# Minibinder mutations against an Actinomycetes carrier domain-containing protein

Target, a carrier domain-containing protein from Actinomycetes: MADHRTAGVDLEDLRALLAEELELPVEEVTDEAHLKDDLDVDSLTAMEVAVQIEKKYRIKIDEAEIPNLTSLTAIHRLVTAKVGAT

Starting binder: MIYRIRDGGYALIMVLRGDRLEVYFLDKKGVLYKPYDRPAKSKTSKNLLKLFDRKGEEVEESEVGIEGVPDVEIPEEASKNQFMFIKRLVQ

Predicted complex (target, then binder):
């Protein structure tokens, strides 16, 4: 019993995207690291990251969801929900 | 050197000072925020430079009133408006 029609969003692909956009070593982008508080991400950089996520996963991130982009895990949850909701 | 993009009561103002890039955001209520201050060579700064080169108009410092902008956290409503504005500019 396997669902061959849908693949989950790969956490490591998302980690790599964040590390690249933030110009950080991938090991610093831990699952729980807060973009603002731990990684010193400003609001414009966070918005650029959001745009890159929209492009990679072909999703739309509503402006109301921007405050929820707090960590790799939170972003992964949002992207997974968006990809699954088509 | 200072560039401004404005539309619909919002504005983004980019200031290049030596090797630092600063960006200010003016919301519709006339409140000015400083959401960005990073090295000009950073990836986001390079993308902002391209955006302002494409869409911006060069202005004098006396035109923009960015002196003494407080270093306060941008409110959630203003952050949402900033995101909407930037998305319109990059599409």
């Amino acid at each position: 019993m396997a669902d061959h029609r849908t693949a989950g969003v790969d956490l490591e692909d998302l980690r790599a995207l964040l590390a690249e956009e933030l110009e950080l070593p991938v090991e610093e982008v831990t699952d729980e690291a807060h973009l603002k508080d731990d990684l010193d991400v400003d609001s414009l950089t966070a918005m650029e990251v959001a745009v890159q996520i929209e492009k990679k996963y072909r999703i739309k991130i509503d402006e109301a969801e921007i405050p929820n982009l707090t960590s790799l895990t939170a972003i992964h949850r949002l992207v997974t929900a968006k990809v699954g909701a088509t | 050197m200072i560039y401004r993009i404005r539309d619909g009561g919002y504005a983004l103002i980019m200031v290049l000072r030596g090797d630092r890039l600063e960006v200010y955001f003016l919301d519709k209520k006339g409140v000015l925020y400083k959401p960005y201050d990073r090295p000009a060579k950073s990836k986001t700064s390079k993308n902002l430079l391209k955006l302002f080169d494409r869409k911006g108009e060069e202005v004098e410092e006396s035109e923009v009133g960015i002196e003494g902008v407080p270093d306060v956290e941008i409110p959630e409503e203003a952050s949402k408006n900033q995101f909407m504005f930037i998305k319109r500019l990059v599409q």

Every structure and outcome here is computed, so each verdict reflects a prediction rather than a laboratory measurement.

## The binder's second helix

With the starting binder as the reference, how does F83K fare?

Prediction: It scores far below the reference. Binder Phe83 rests against target Met47, Ala50, Glu63 and Ile66, whereas the lysine candidate cannot be placed reliably. A charge probably suits this largely nonpolar patch poorly.

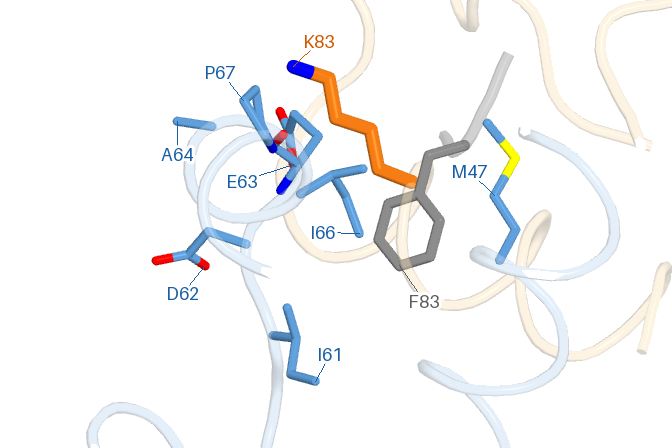
F83K overlaid on the reference pose, with the old side chain gray, the new one orange and target residues, including Met47, Glu63 and Ile66, blue. Here and below, any dashes link polar atoms that lie close in one sampled model; a bond that most other predictions lack is treated as absent in the text.

What does K87F do, one turn along the helix?

Prediction: This candidate scores far below the reference. Binder Lys87 forms a salt bridge with target Glu54 and a hydrogen bond to the backbone of target Ile61. Phenylalanine can make neither, which may explain why no dependable pose emerges.

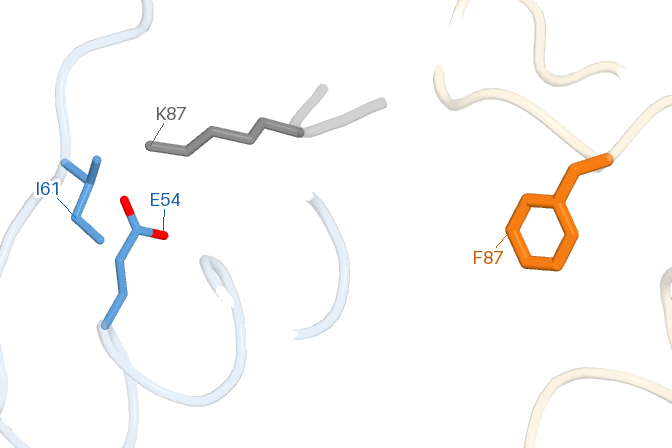
K87F overlaid on the reference pose, beside target Glu54 and Ile61.

How does F83V compare?

Prediction: It scores below the reference, and its placement is uncertain. Valine keeps the position nonpolar but is probably too short to span the target patch from Met47 to Ile66.

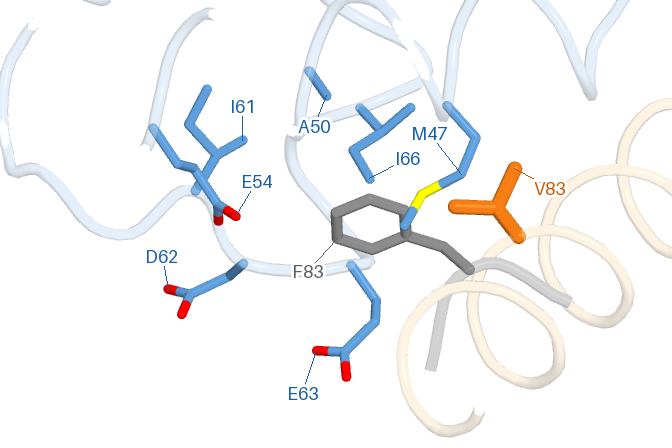
F83V near target Met47, Ala50, Glu63 and Ile66.

And F83W?

Prediction: Tryptophan scores above the reference and is carried forward. Binder Trp83 keeps phenylalanine's partners, reaches target Val51 and Glu54, and hydrogen-bonds to the target's Ile61 backbone, which binder Lys87 releases. The broader ring and its NH donor seem to outweigh some lost packing by binder Lys80 and Ile86.

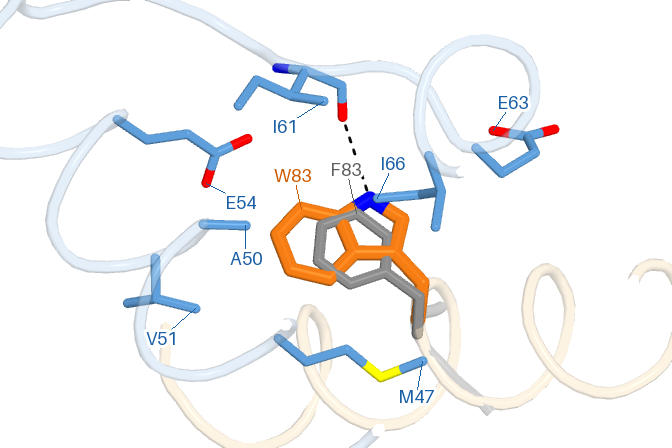
F83W among target Met47, Val51, Glu54, Ile61 and Ile66.

What follows from I86Y, on the same helix face?

Prediction: The candidate scores far above the reference and replaces it. Binder Ile86 contacts target Met47; Tyr86 lies against target Leu44, Met47 and Glu48 and hydrogen-bonds to that glutamate. Although some packing elsewhere is lost, a hydroxyl-tipped ring appears well matched to a nonpolar surface with an acidic edge.

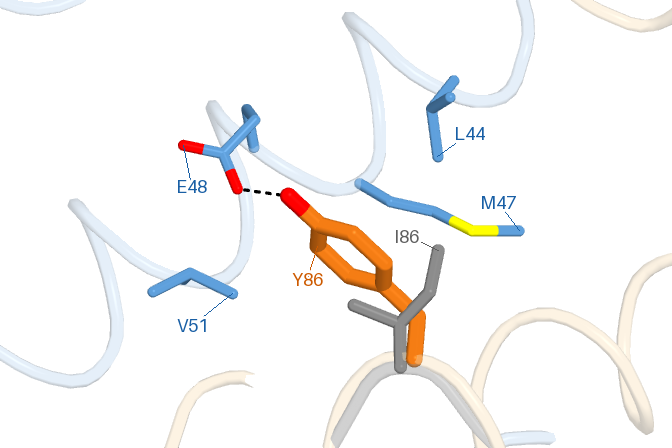
I86Y beside target Leu44, Met47, Glu48 and Val51.

Where does Y86V rank?

Prediction: It scores far below the reference. Binder Val86 only grazes target Leu44, giving up the packing on target Met47 and the bond to Glu48. Binder Trp83 also loses target Val51. Reach and a hydrogen-bond donor probably matter here beyond nonpolar character alone.

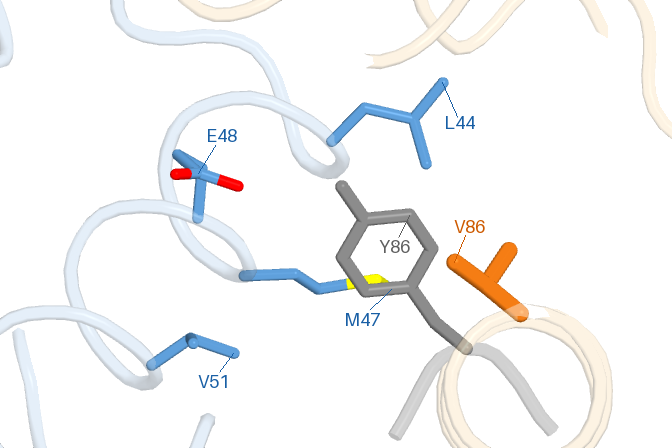
Y86V beside target Leu44, Met47, Glu48 and Val51.

## The two helices and the surface around target Met47

In the binder's first helix, what is the effect of T44R?

Prediction: Arginine scores far below the reference. Binder Thr44 makes only light contact with target Thr45 and Glu48, and the candidate has no trustworthy pose. Despite the nearby acid, a long, charged side chain may be hard to accommodate.

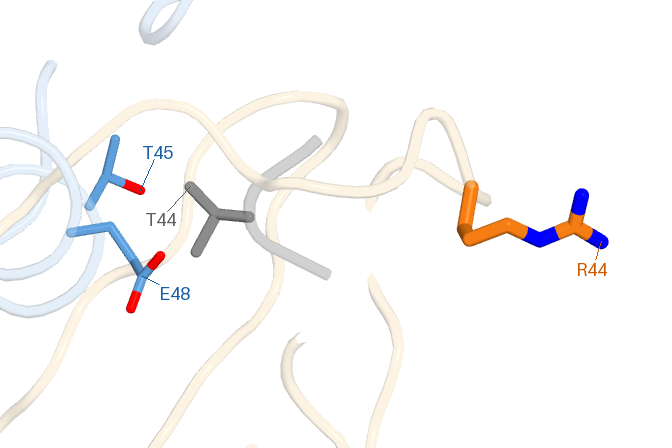
T44R overlaid on the reference pose, near target Thr45 and Glu48.

In the second helix, how does W83F fare with Tyr86 present?

Prediction: The reversal scores far below the reference and leaves the binder's placement unresolved. Phenylalanine has a smaller ring and no donor for the target's Ile61 backbone, and binder Tyr86 apparently cannot compensate.

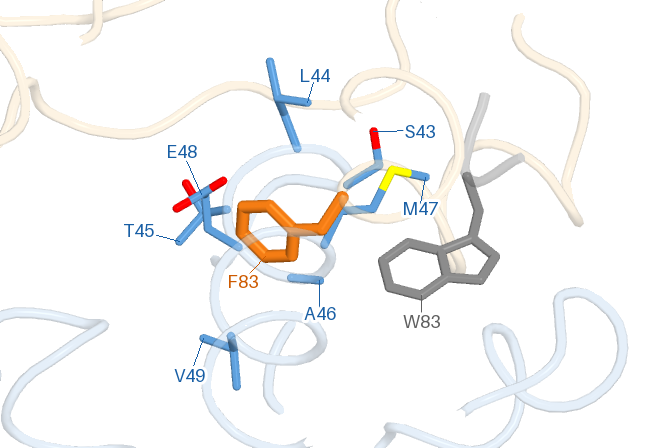
W83F overlaid on the reference pose, with target Leu44, Met47 and Glu48 among the residues drawn.

What happens with S79L, one turn earlier?

Prediction: Scoring above the reference, this candidate takes its place. Binder Ser79 scarcely reaches target Met47 and Ile66, while Leu79 settles against both. Leucine plausibly extends the hydrophobic cluster around binder Trp83.

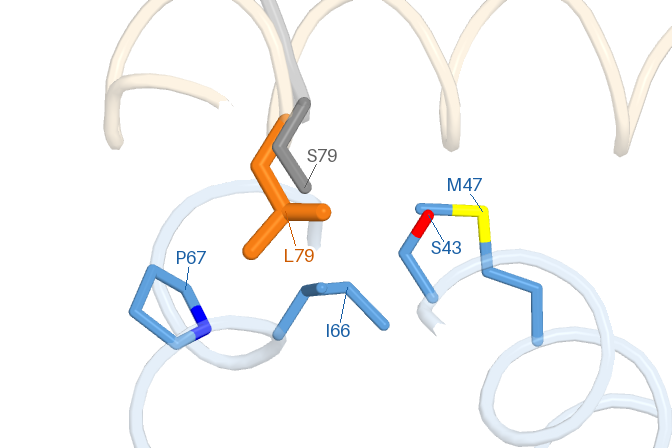
S79L near target Ser43, Met47, Ile66 and Pro67.

## The binder's basic side chains

How does K80R, in the second helix, compare?

Prediction: It scores far below the reference. Binder Lys80 lies along target Glu63, Ala64 and Pro67, but arginine retains only Glu63. Binder Asn47 also loses its hydrogen bond to target Glu48. Since the charge is unchanged, side-chain shape is the likelier cause.

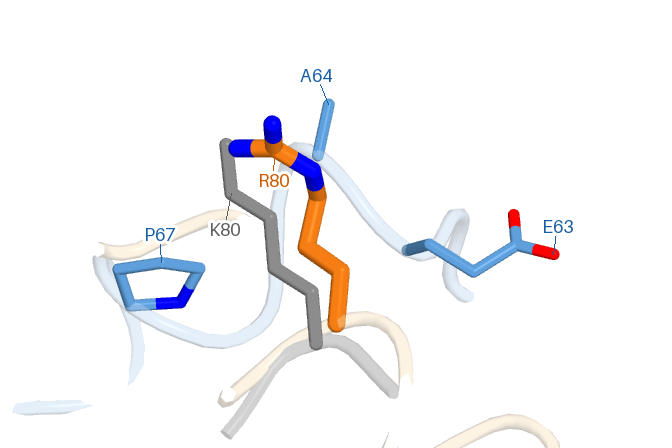
K80R beside target Glu63, Ala64 and Pro67.

What about R38K, in the fourth strand?

Prediction: The candidate scores far below the reference, with no reliable pose. Binder Arg38 only brushes target Asp40 and Asp42 in the reference, so the contacts do not explain so large a drop.

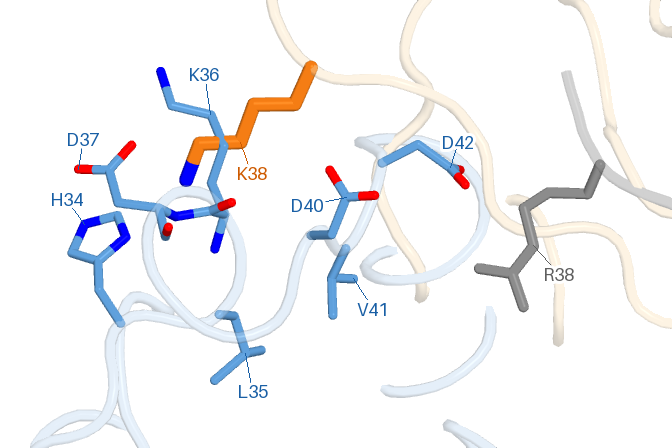
R38K overlaid on the reference pose, near target Asp37, Asp40 and Asp42.

Back on the second helix, what does K87N do?

Prediction: Asparagine scores far below the reference, and the complex becomes uncertain. Short and neutral, it cannot reproduce binder Lys87's salt bridge to target Glu54, a likely reason for the loss.

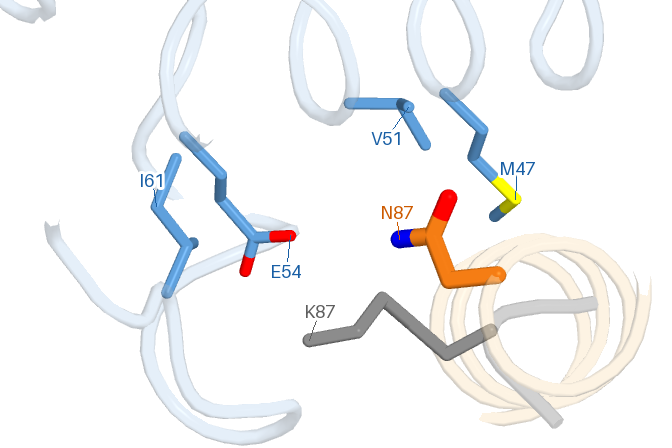
K87N overlaid on the reference pose, near target Met47, Val51, Glu54 and Ile61.

And K87M?

Prediction: This candidate scores below the reference. Binder Met87 trades the salt bridge with target Glu54 for packing against target Val51. Its lysine-like shape may soften the loss, but the results for phenylalanine, asparagine and methionine all suggest that the positive charge matters.

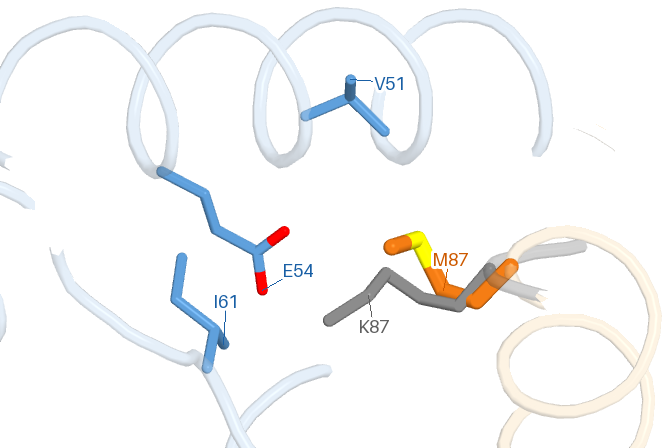
K87M beside target Val51, Glu54 and Ile61.

## The binder's fourth strand and the helices

How do P35V in the fourth strand and T44L in the first helix fare together?

Prediction: The pair scores above the reference, and both mutations are kept. Binder Pro35 and Thr44 hardly engage the target. Val35, which has the backbone NH that proline lacks, packs against target Leu44 and shares a backbone hydrogen bond with it. Binder Leu44 meets target Thr45 and Glu48. Elsewhere, binder Leu79 and Tyr86 gain packing while Lys43 and Asn47 lose contacts. Either mutation, or both, could account for the improvement.

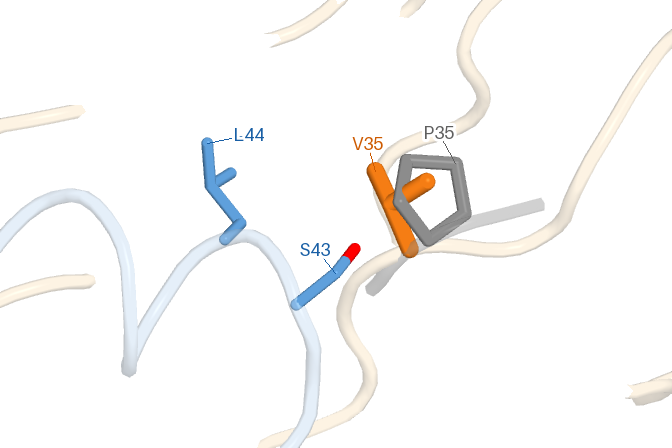
P35V beside target Ser43 and Leu44.

What results from combining Y36V in the fourth strand with Q82V in the second helix?

Prediction: Together they score far below the reference. Binder Val36 keeps target Leu44 but loses tyrosine's contact with Asp42. Binder Val82 keeps target Met47 but lacks glutamine's hydrogen bond to Ser43. New polar contacts along the strand apparently do not compensate for the shorter, nonpolar side chains, and the effects of the two mutations cannot be separated.

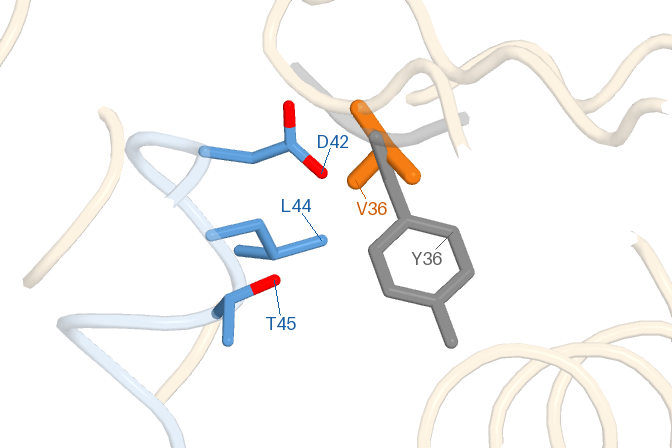
Y36V near target Asp42, Leu44 and Thr45.

Where does R38N, in the same strand, rank?

Prediction: It scores about level with the reference, which retains Arg38. That binder residue now forms a salt bridge with target Glu23, whereas Asn38 hydrogen-bonds to target Asp42. One polar contact may substitute for the other. Given lysine's earlier result, charge alone does not explain this position.

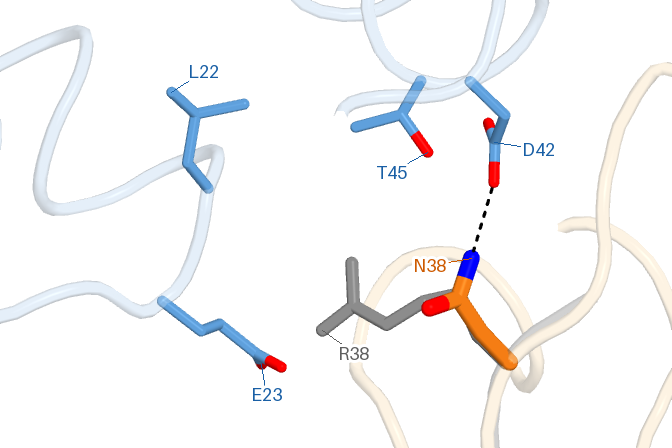
R38N among target Leu22, Glu23, Asp42 and Thr45.

What is the joint effect of K43M in the first helix and K80I in the second?

Prediction: The candidate scores below the reference. Binder Met43 keeps the backbone hydrogen bond to target Glu23 but loses lysine's salt bridges to Glu20 and Glu21. Binder Ile80 holds target Glu63 and Pro67 but lets go of Ala64, and binder Trp83 loses its bond to target Ile61. Removing positive charges near an acidic surface is plausibly costly, though neither mutation is tested alone.

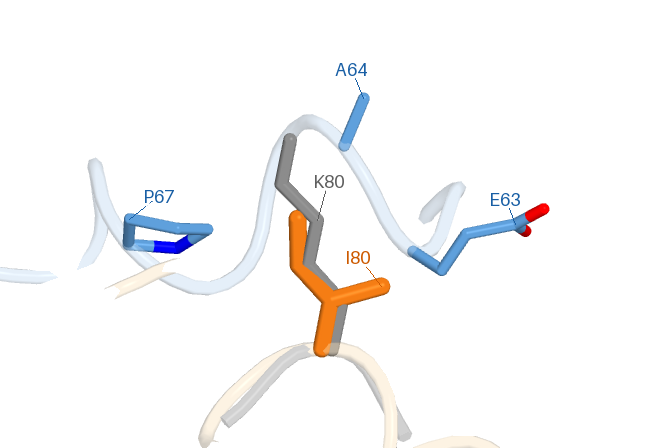
K80I beside target Glu63, Ala64 and Pro67.

## The whole interface

The best design carries P35V, T44L, S79L, F83W and I86Y. It scores far above the starting binder, and its interface is predicted with confidence.

Final binder: MIYRIRDGGYALIMVLRGDRLEVYFLDKKGVLYKVYDRPAKSKLSKNLLKLFDRKGEEVEESEVGIEGVPDVEIPEEALKNQWMFYKRLVQ

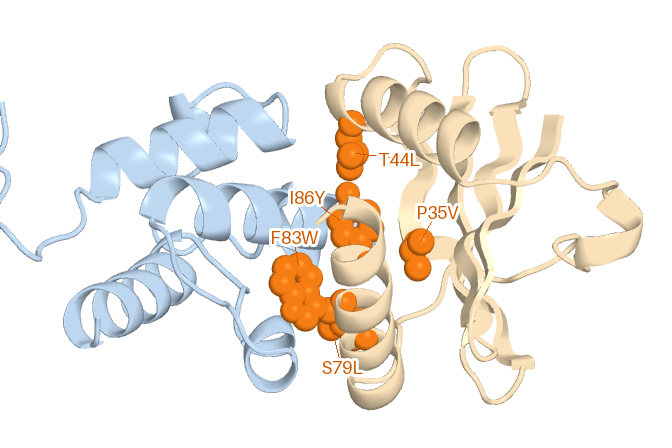
The final complex, with the target pale blue, the binder pale orange and side chains that differ from the start shown as orange spheres.

The predictions favor a second helix that covers the target's nonpolar surface around Met47, Val51 and Ile66 with large side chains. On the binder, that means leucine at 79, tryptophan at 83 to bond with the target's Ile61 backbone, and tyrosine at 86 to bond with target Glu48. Binder Val35 and Leu44, supported only as a pair, extend the packing around target Leu44 and Thr45.

Around this core, the predictions favor binder Lys87 opposite target Glu54 and binder Lys80 along target Glu63, Ala64 and Pro67. Paired mutations give weaker grounds for keeping binder Tyr36, Lys43 and Gln82, while position 38 accepts arginine or asparagine. The predictions disfavor smaller side chains at 83 and 86, neutral ones at 87, lysine at 83 and arginine at 44. Even exchanges that preserve charge, as at 38 and 80, are predicted to be costly.